# Shaping a minibinder against a SUKH-4 immunity protein

How can a small protein cover exposed aromatic rings while satisfying the charged groups beside them? This site on a SUKH-4 immunity protein from Micromonosporaceae mixes tryptophan, phenylalanine and leucine with aspartate, histidine and arginine, so a binder must replace water on both oily and polar surfaces.

Target sequence: MWTLHRRDDGQTIADLVVTGGNFPWLDARVQPRDGLAEFRPLFAEQLRLLDGGSDAESWDRAYGAVRNAVTLRYPEGDEAPEFILHISGDAAWWRWNDEPTDQEDD

Starting binder, 92 residues: SLRAKLQLAIDKVHRNSKKEHSPPEEVQAVKDKIYDFVEKEFNPEVKELFEKFLNSLKGAYVGALEELLEVIKEMKAKGAKSESIINIILLL

This is the structural model for those sequences.
Amino acid sequence: MWTLHRRDDGQTIADLVVTGGNFPWLDARVQPRDGLAEFRPLFAEQLRLLDGGSDAESWDRAYGAVRNAVTLRYPEGDEAPEFILHISGDAAWWRWNDEPTDQEDD
Amino acid sequence: SLRAKLQLAIDKVHRNSKKEHSPPEEVQAVKDKIYDFVEKEFNPEVKELFEKFLNSLKGAYVGALEELLEVIKEMKAKGAKSESIINIILLL
Repeated sequence: MWTLHRRDDGQTIADLVVTGGNFPWLDARVQPRDGLAEFRPLFAEQLRLLDGGSDAESWDRAYGAVRNAVTLRYPEGDEAPEFILHISGDAAWWRWNDEPTDQEDD
Repeated sequence: SLRAKLQLAIDKVHRNSKKEHSPPEEVQAVKDKIYDFVEKEFNPEVKELFEKFLNSLKGAYVGALEELLEVIKEMKAKGAKSESIINIILLL
């Protein structure tokens, strides 16, 4: 089971129950925990920009805001080093990288 | 940036595949344009990644696929390499 965590303290804020997917995406049902509600406005803004046909720069900033606020963890518990994640209501979908391409991190 | 444009275009194709489906033959025609363009202008590895992505969708919106094709064309015109596209798809 994948999990979503608040970056500041590592608190688990949602369980993500995979229901399907298509490369490079996974789809899941969201089981919310305490703390998820705090981030729903960030996910709503990212999705609004996606659905609204916004420019790539605004979308990229919204994606960055989500990335700076939360971490995504594999079923084994490790963090995905890079991900693009959407949450809408009880649905989630994401794509991720499990191996960095360079060995120099910022 | 071209990276953000392609990431957004991929995200839109996936998002719209959950909402709205165009007629299958129209979808396939645009998929074939994408596959032909990337095979010719980039390489077969890029084509294989797009095939893996697009052929796994249960349906698609042709408008989103056409936008994706336009971004791919812009990337070629601006000198993007096959490795850049591969890295963007795999989020590397």

All structures and binding outcomes described here come from computation, and none has been measured. Each trial mutates the best design so far and is judged against it.

## Helices 1 and 3 against the aromatic surface

Trial 1 combines L8F and K52R, and predicted binding stays about the same. On binder helix 1, the phenylalanine keeps leucine's contacts with target L50, A56 and W59 and adds S54 and D55. On helix 3, arginine rests against target F23 as lysine does, while binder I88 loses its backbone hydrogen bond to target R95. The wider contact brings the pair no net benefit, and neither mutation is kept.

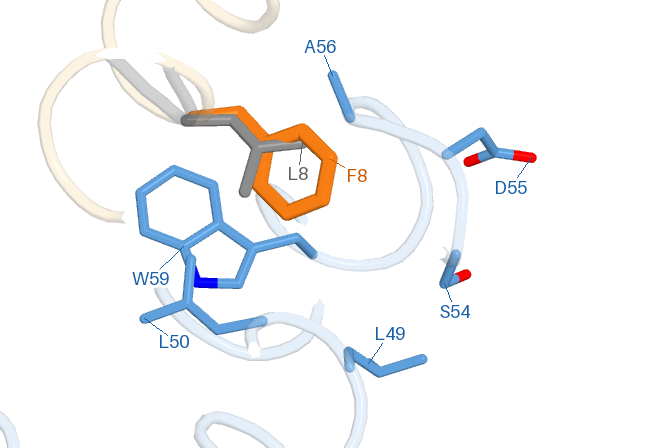
L8F near target L50, A56 and W59, with the old side chain gray, the new one orange and target residues blue. Only one of the repeated predictions is pictured each time, with dashes for its possible hydrogen bonds; the text follows the consensus of the predictions, so the two can differ.

Trial 2, D11E on helix 1, is expected to enhance affinity. Both acids lie against target W25, L50 and W59 and hydrogen-bond to H86, but glutamate also forms a salt bridge with target R95. Its extra methylene probably supplies the necessary reach. Although binder F53 loses contact with target F23, E11 is carried forward.

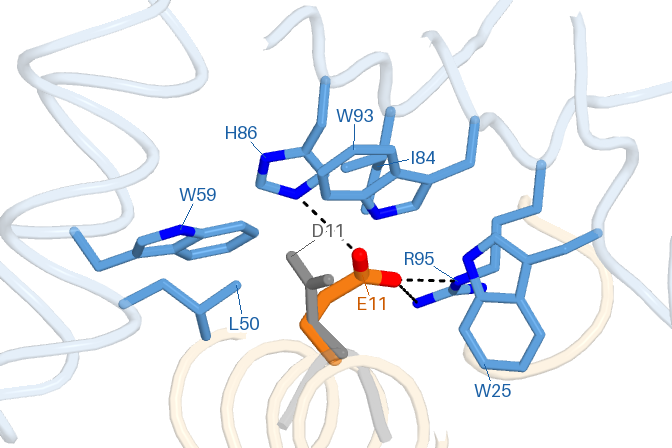
D11E among target W25, L50, W59, H86 and R95.

In trial 3, F53M on helix 3 is predicted to strengthen binding. Methionine touches the same target residues as phenylalanine, P24 and W25, so its own contacts do not explain the gain. Elsewhere, binder E11 trades packing against target W25 for a hydrogen bond to it, and binder L8 gains contact with target L50. A flexible side chain may let the neighboring helix settle better. M53 is kept.

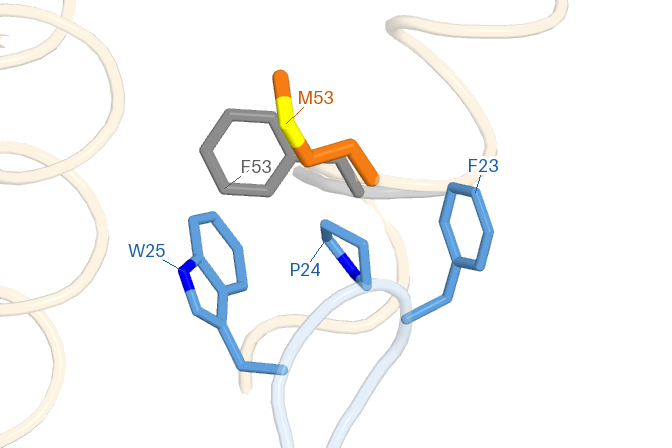
F53M beside target F23, P24 and W25.

## Polar contacts and the surroundings of target W25

Trial 4 makes S56N in the loop after helix 3, with little change in expected affinity. Serine hydrogen-bonds to target N22 and the backbone of F23, whereas asparagine only rests against N22. Those bonds may be worth little more than bonds to water. The design retains S56.

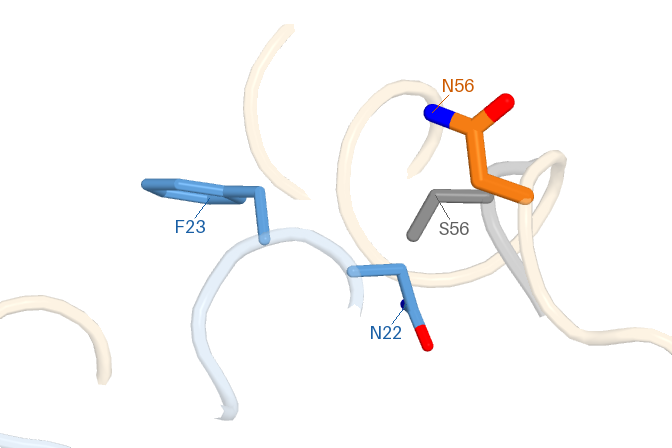
S56N beside target N22 and F23.

Trial 5, E11Q, leaves predicted binding essentially level. The neutral amide gives up the salt bridge to target R95, the hydrogen bond to H86 and the contact with L50, yet it hydrogen-bonds to both W25 and R95. This suggests that polar reach matters more here than charge itself. E11 stays.

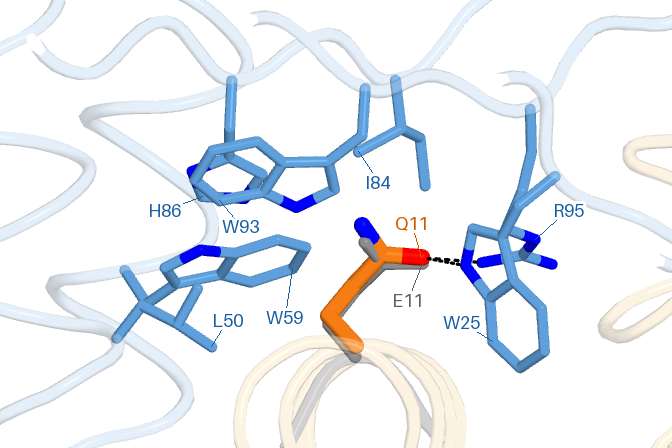
E11Q among target W25, I84, H86 and R95.

With I10K on helix 1, trial 6 is far less likely to bind, by the model. Isoleucine lies against target W25, but the lysine variant cannot be placed reliably on the target, so its contacts are unknown. One plausible cost is putting a charge where a branched hydrocarbon covers the ring. The mutation is dropped.

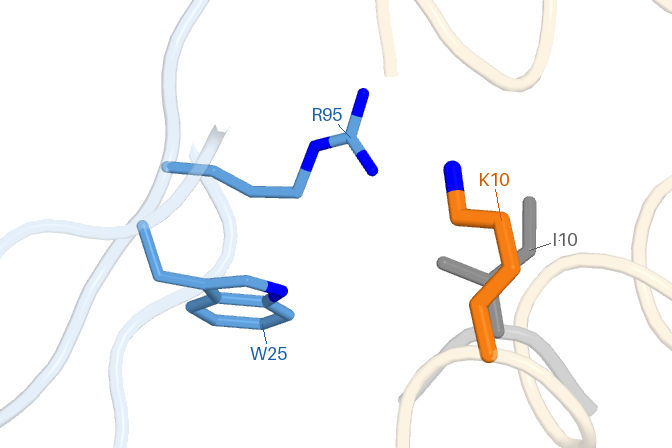
I10K with target W25 and R95.

Trial 7 pairs H14Y with L92Q and is predicted to strengthen binding. On helix 1, tyrosine preserves histidine's packing against target W25 and W93, extends to N22 and D27, and hydrogen-bonds to D27. Binder K18 gains contact with target W93, while binder K19 loses a salt bridge to target D51. At the binder's C terminus, either residue only grazes target N97. The contacts point toward Y14, although this trial cannot separate the two mutations. Both are carried forward.

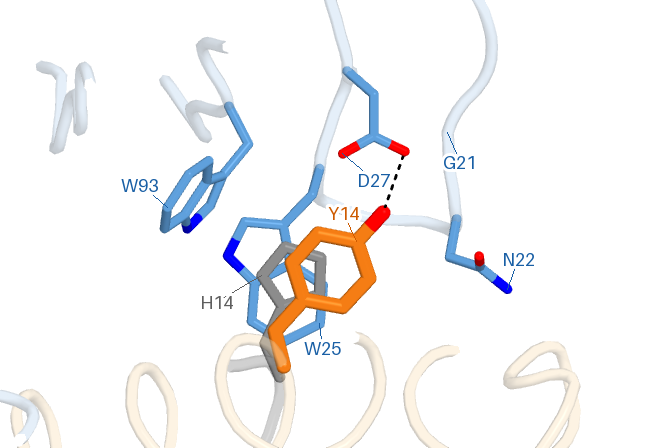
H14Y among target N22, W25, D27 and W93.

Trial 8, Y14F, is expected to reduce affinity sharply. The ring still meets target N22, W25 and W93, but without the hydroxyl it loses both its hydrogen bond and its packing with D27. The bond from binder E11 to target W25 also disappears, as do contacts from binder L8 to target L50 and S54. The hydroxyl thus appears to help position the whole helix, and Y14 remains.

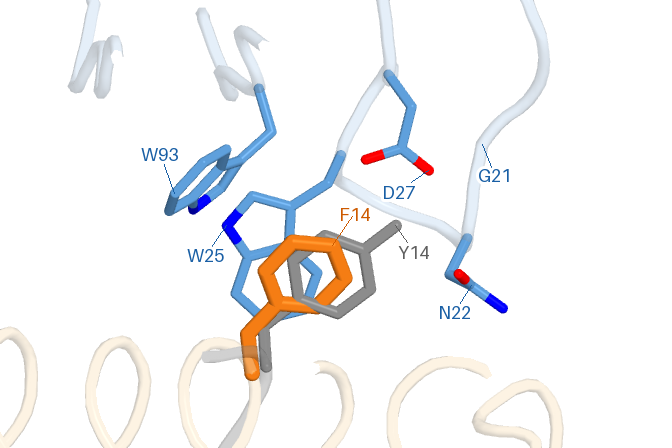
Y14F among target N22, W25, D27 and W93.

## Near the binder's two termini

In trial 9, K5G makes no appreciable difference to predicted binding. Lysine, early in helix 1, leans on target A56, which glycine hardly reaches. This peripheral contact seems dispensable, but removing it gains nothing, and K5 is retained.

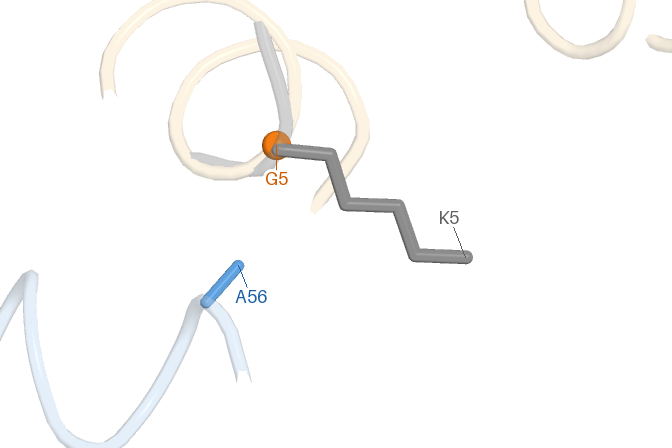
K5G beside target A56.

Trial 10 places L91Y in the binder's C-terminal loop and is predicted to weaken binding. Leucine nestles among target E82, F83, I84, R95 and W96, with a backbone hydrogen bond to N97. Tyrosine touches I84, R95, W96 and N97 but loses that bond and the contacts with E82 and F83. The long, flat ring probably fits this strand surface less well, and the design keeps L91.

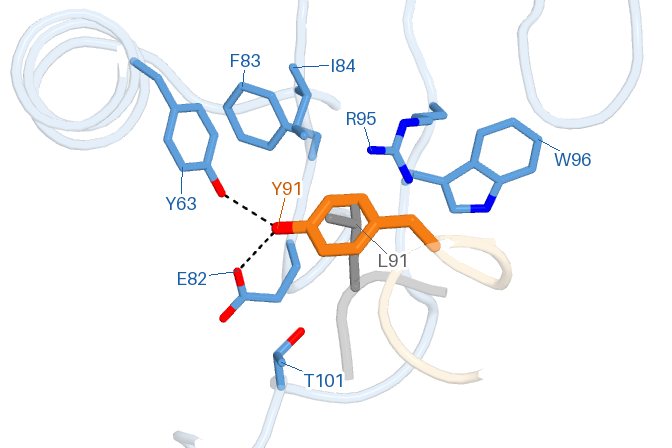
L91Y among target E82, F83, I84, R95 and W96.

## The center of the interface and its flanks

Trial 11, E11L, greatly lowers expected affinity. Leucine packs against target W25, L50, W59 and H86, but cannot reproduce glutamate's hydrogen bonds to W25 and H86 or its salt bridge to R95. Despite the oily neighbors, covering these polar groups without offering a partner is probably costly. The mutation is discarded.

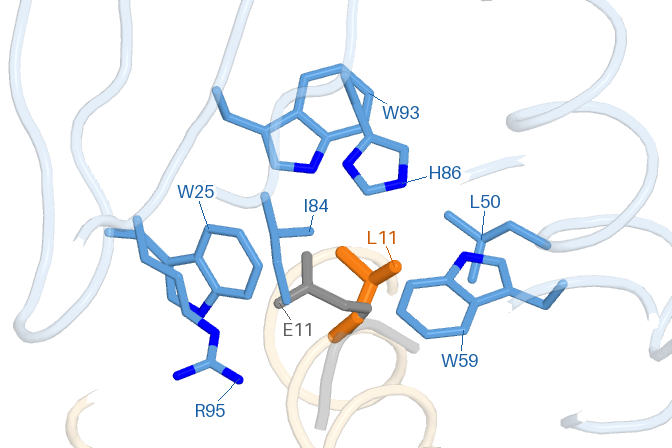
E11L among target W25, L50, W59, H86 and R95.

M53K, in trial 12, is predicted to weaken binding severely. Methionine covers target P24 and W25, whereas lysine leaves both and only brushes F23. Binder E11 also loses its hydrogen bond to target W25. Both side chains are long and flexible, so lysine's charge is the likely difficulty on this nonpolar patch. M53 stays.

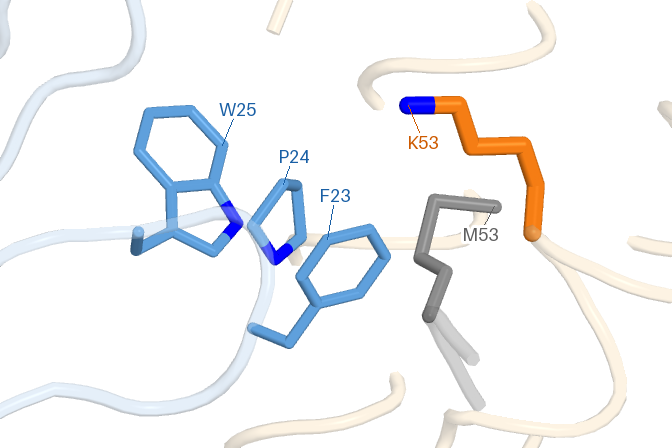
M53K beside target F23, P24 and W25.

Trial 13 joins Q7L to M53F, giving a design that the model finds less likely to bind. On helix 1, leucine keeps glutamine's contact with target W59 but forfeits its hydrogen bond to R95. Phenylalanine still meets target P24 and W25, while the bond from binder E11 to target W25 is lost, mirroring trial 3. Either mutation could contribute, and neither is adopted.

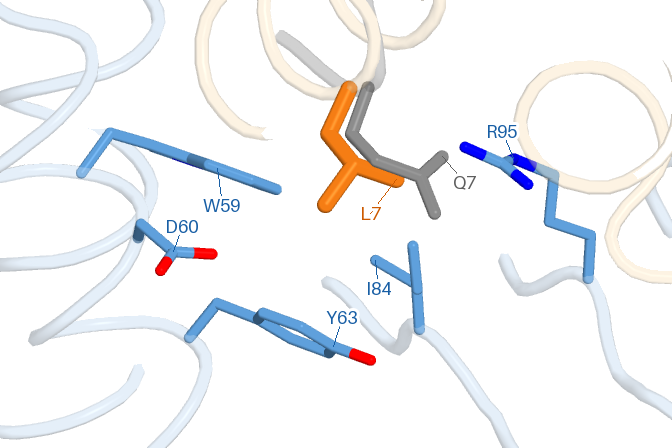
Q7L near target W59, I84 and R95.

For trial 14, R15Y on helix 1, expected affinity is roughly unchanged. Arginine lies along target L47, L50 and W93 and forms a salt bridge with D51. Tyrosine loses L47 but keeps L50 and W93 and hydrogen-bonds to D51, amid gains and losses earlier in the helix. Each offers a nonpolar body with a polar tip, which may explain the tie. R15 is retained.

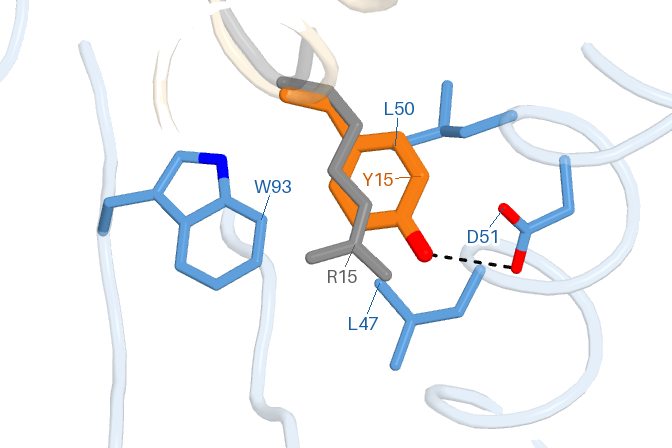
R15Y among target L47, L50, D51 and W93.

Trial 15 combines E11Q and K19Y and is expected to reduce affinity. Here glutamine hydrogen-bonds to target H86, without the bonds to W25 and R95 that it makes in trial 5. Farther along helix 1, lysine scarcely meets target D51, and tyrosine finds no lasting partner. Both the second mutation and the parent design differ from trial 5, so the loss cannot be assigned to either mutation alone. Both are dropped.

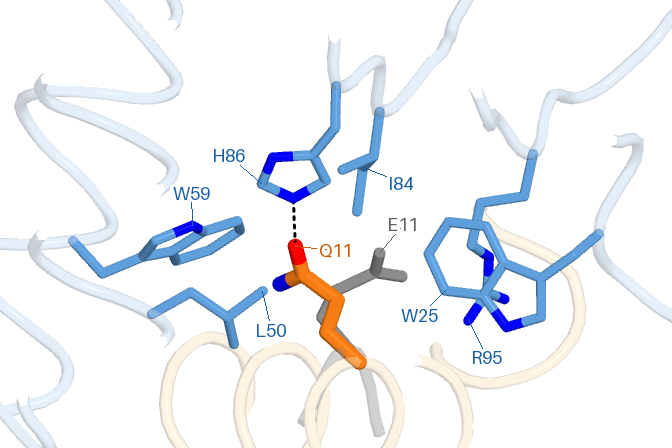
E11Q among target W25, L50, W59, H86 and R95.

In trial 16, E11S is predicted to weaken binding. Serine still touches target W25 and L50 and hydrogen-bonds to H86, but lacks the bond to W25 and falls short of W59, I84 and R95. Its remaining polar contact may explain why the penalty is milder than for leucine. E11 is kept.

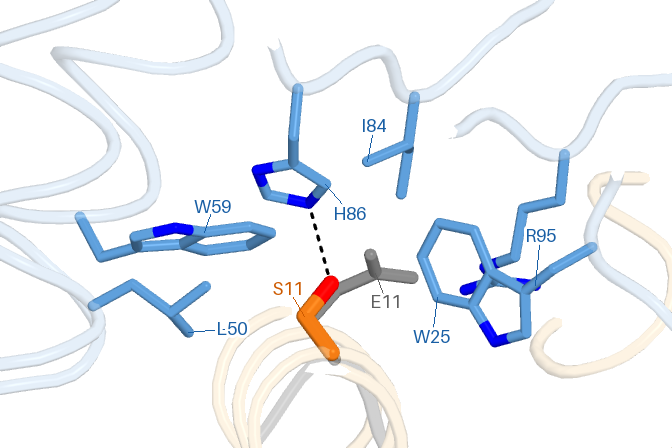
E11S among target W25, L50, H86 and R95.

## The interface as a whole

The best design overall comes from trial 7 and carries D11E, H14Y, F53M and L92Q. By the model, it is far more likely to bind than the starting design, and its interface is predicted with confidence.

Final sequence: SLRAKLQLAIEKVYRNSKKEHSPPEEVQAVKDKIYDFVEKEFNPEVKELFEKMLNSLKGAYVGALEELLEVIKEMKAKGAKSESIINIILLQ

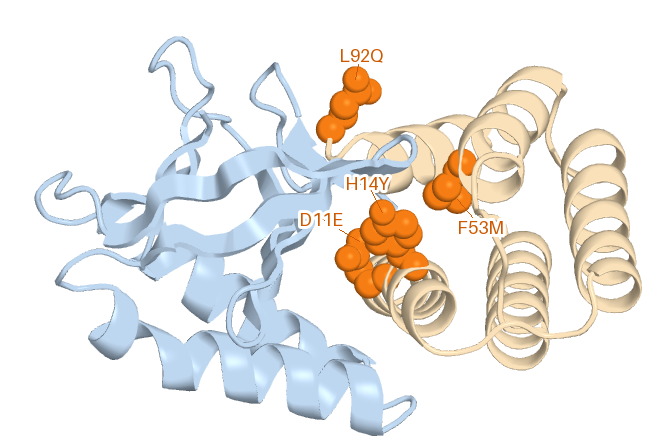
The final complex, with the target pale blue, the binder pale orange and side chains that differ from the start as orange spheres.

The predictions favor a binder that surrounds target W25 with nonpolar surface while pairing the polar groups nearby. Binder position 11 does best with a polar side chain long enough to reach target R95. Glutamate serves, glutamine matches it in one setting, and aspartate, serine and especially leucine fare worse. Position 14 favors tyrosine, with its ring against target W25 and W93 and its hydroxyl bonded to D27.

Around these anchors, the modelled preferences are isoleucine at binder position 10, methionine at 53 and leucine at 91. Positions 5, 8, 15, 52 and 56 tolerate the substitutions tried, without benefit. The predictions argue against lysine at 10 or 53, tyrosine at 91, and any loss of the hydrogen-bonding groups at 11 and 14.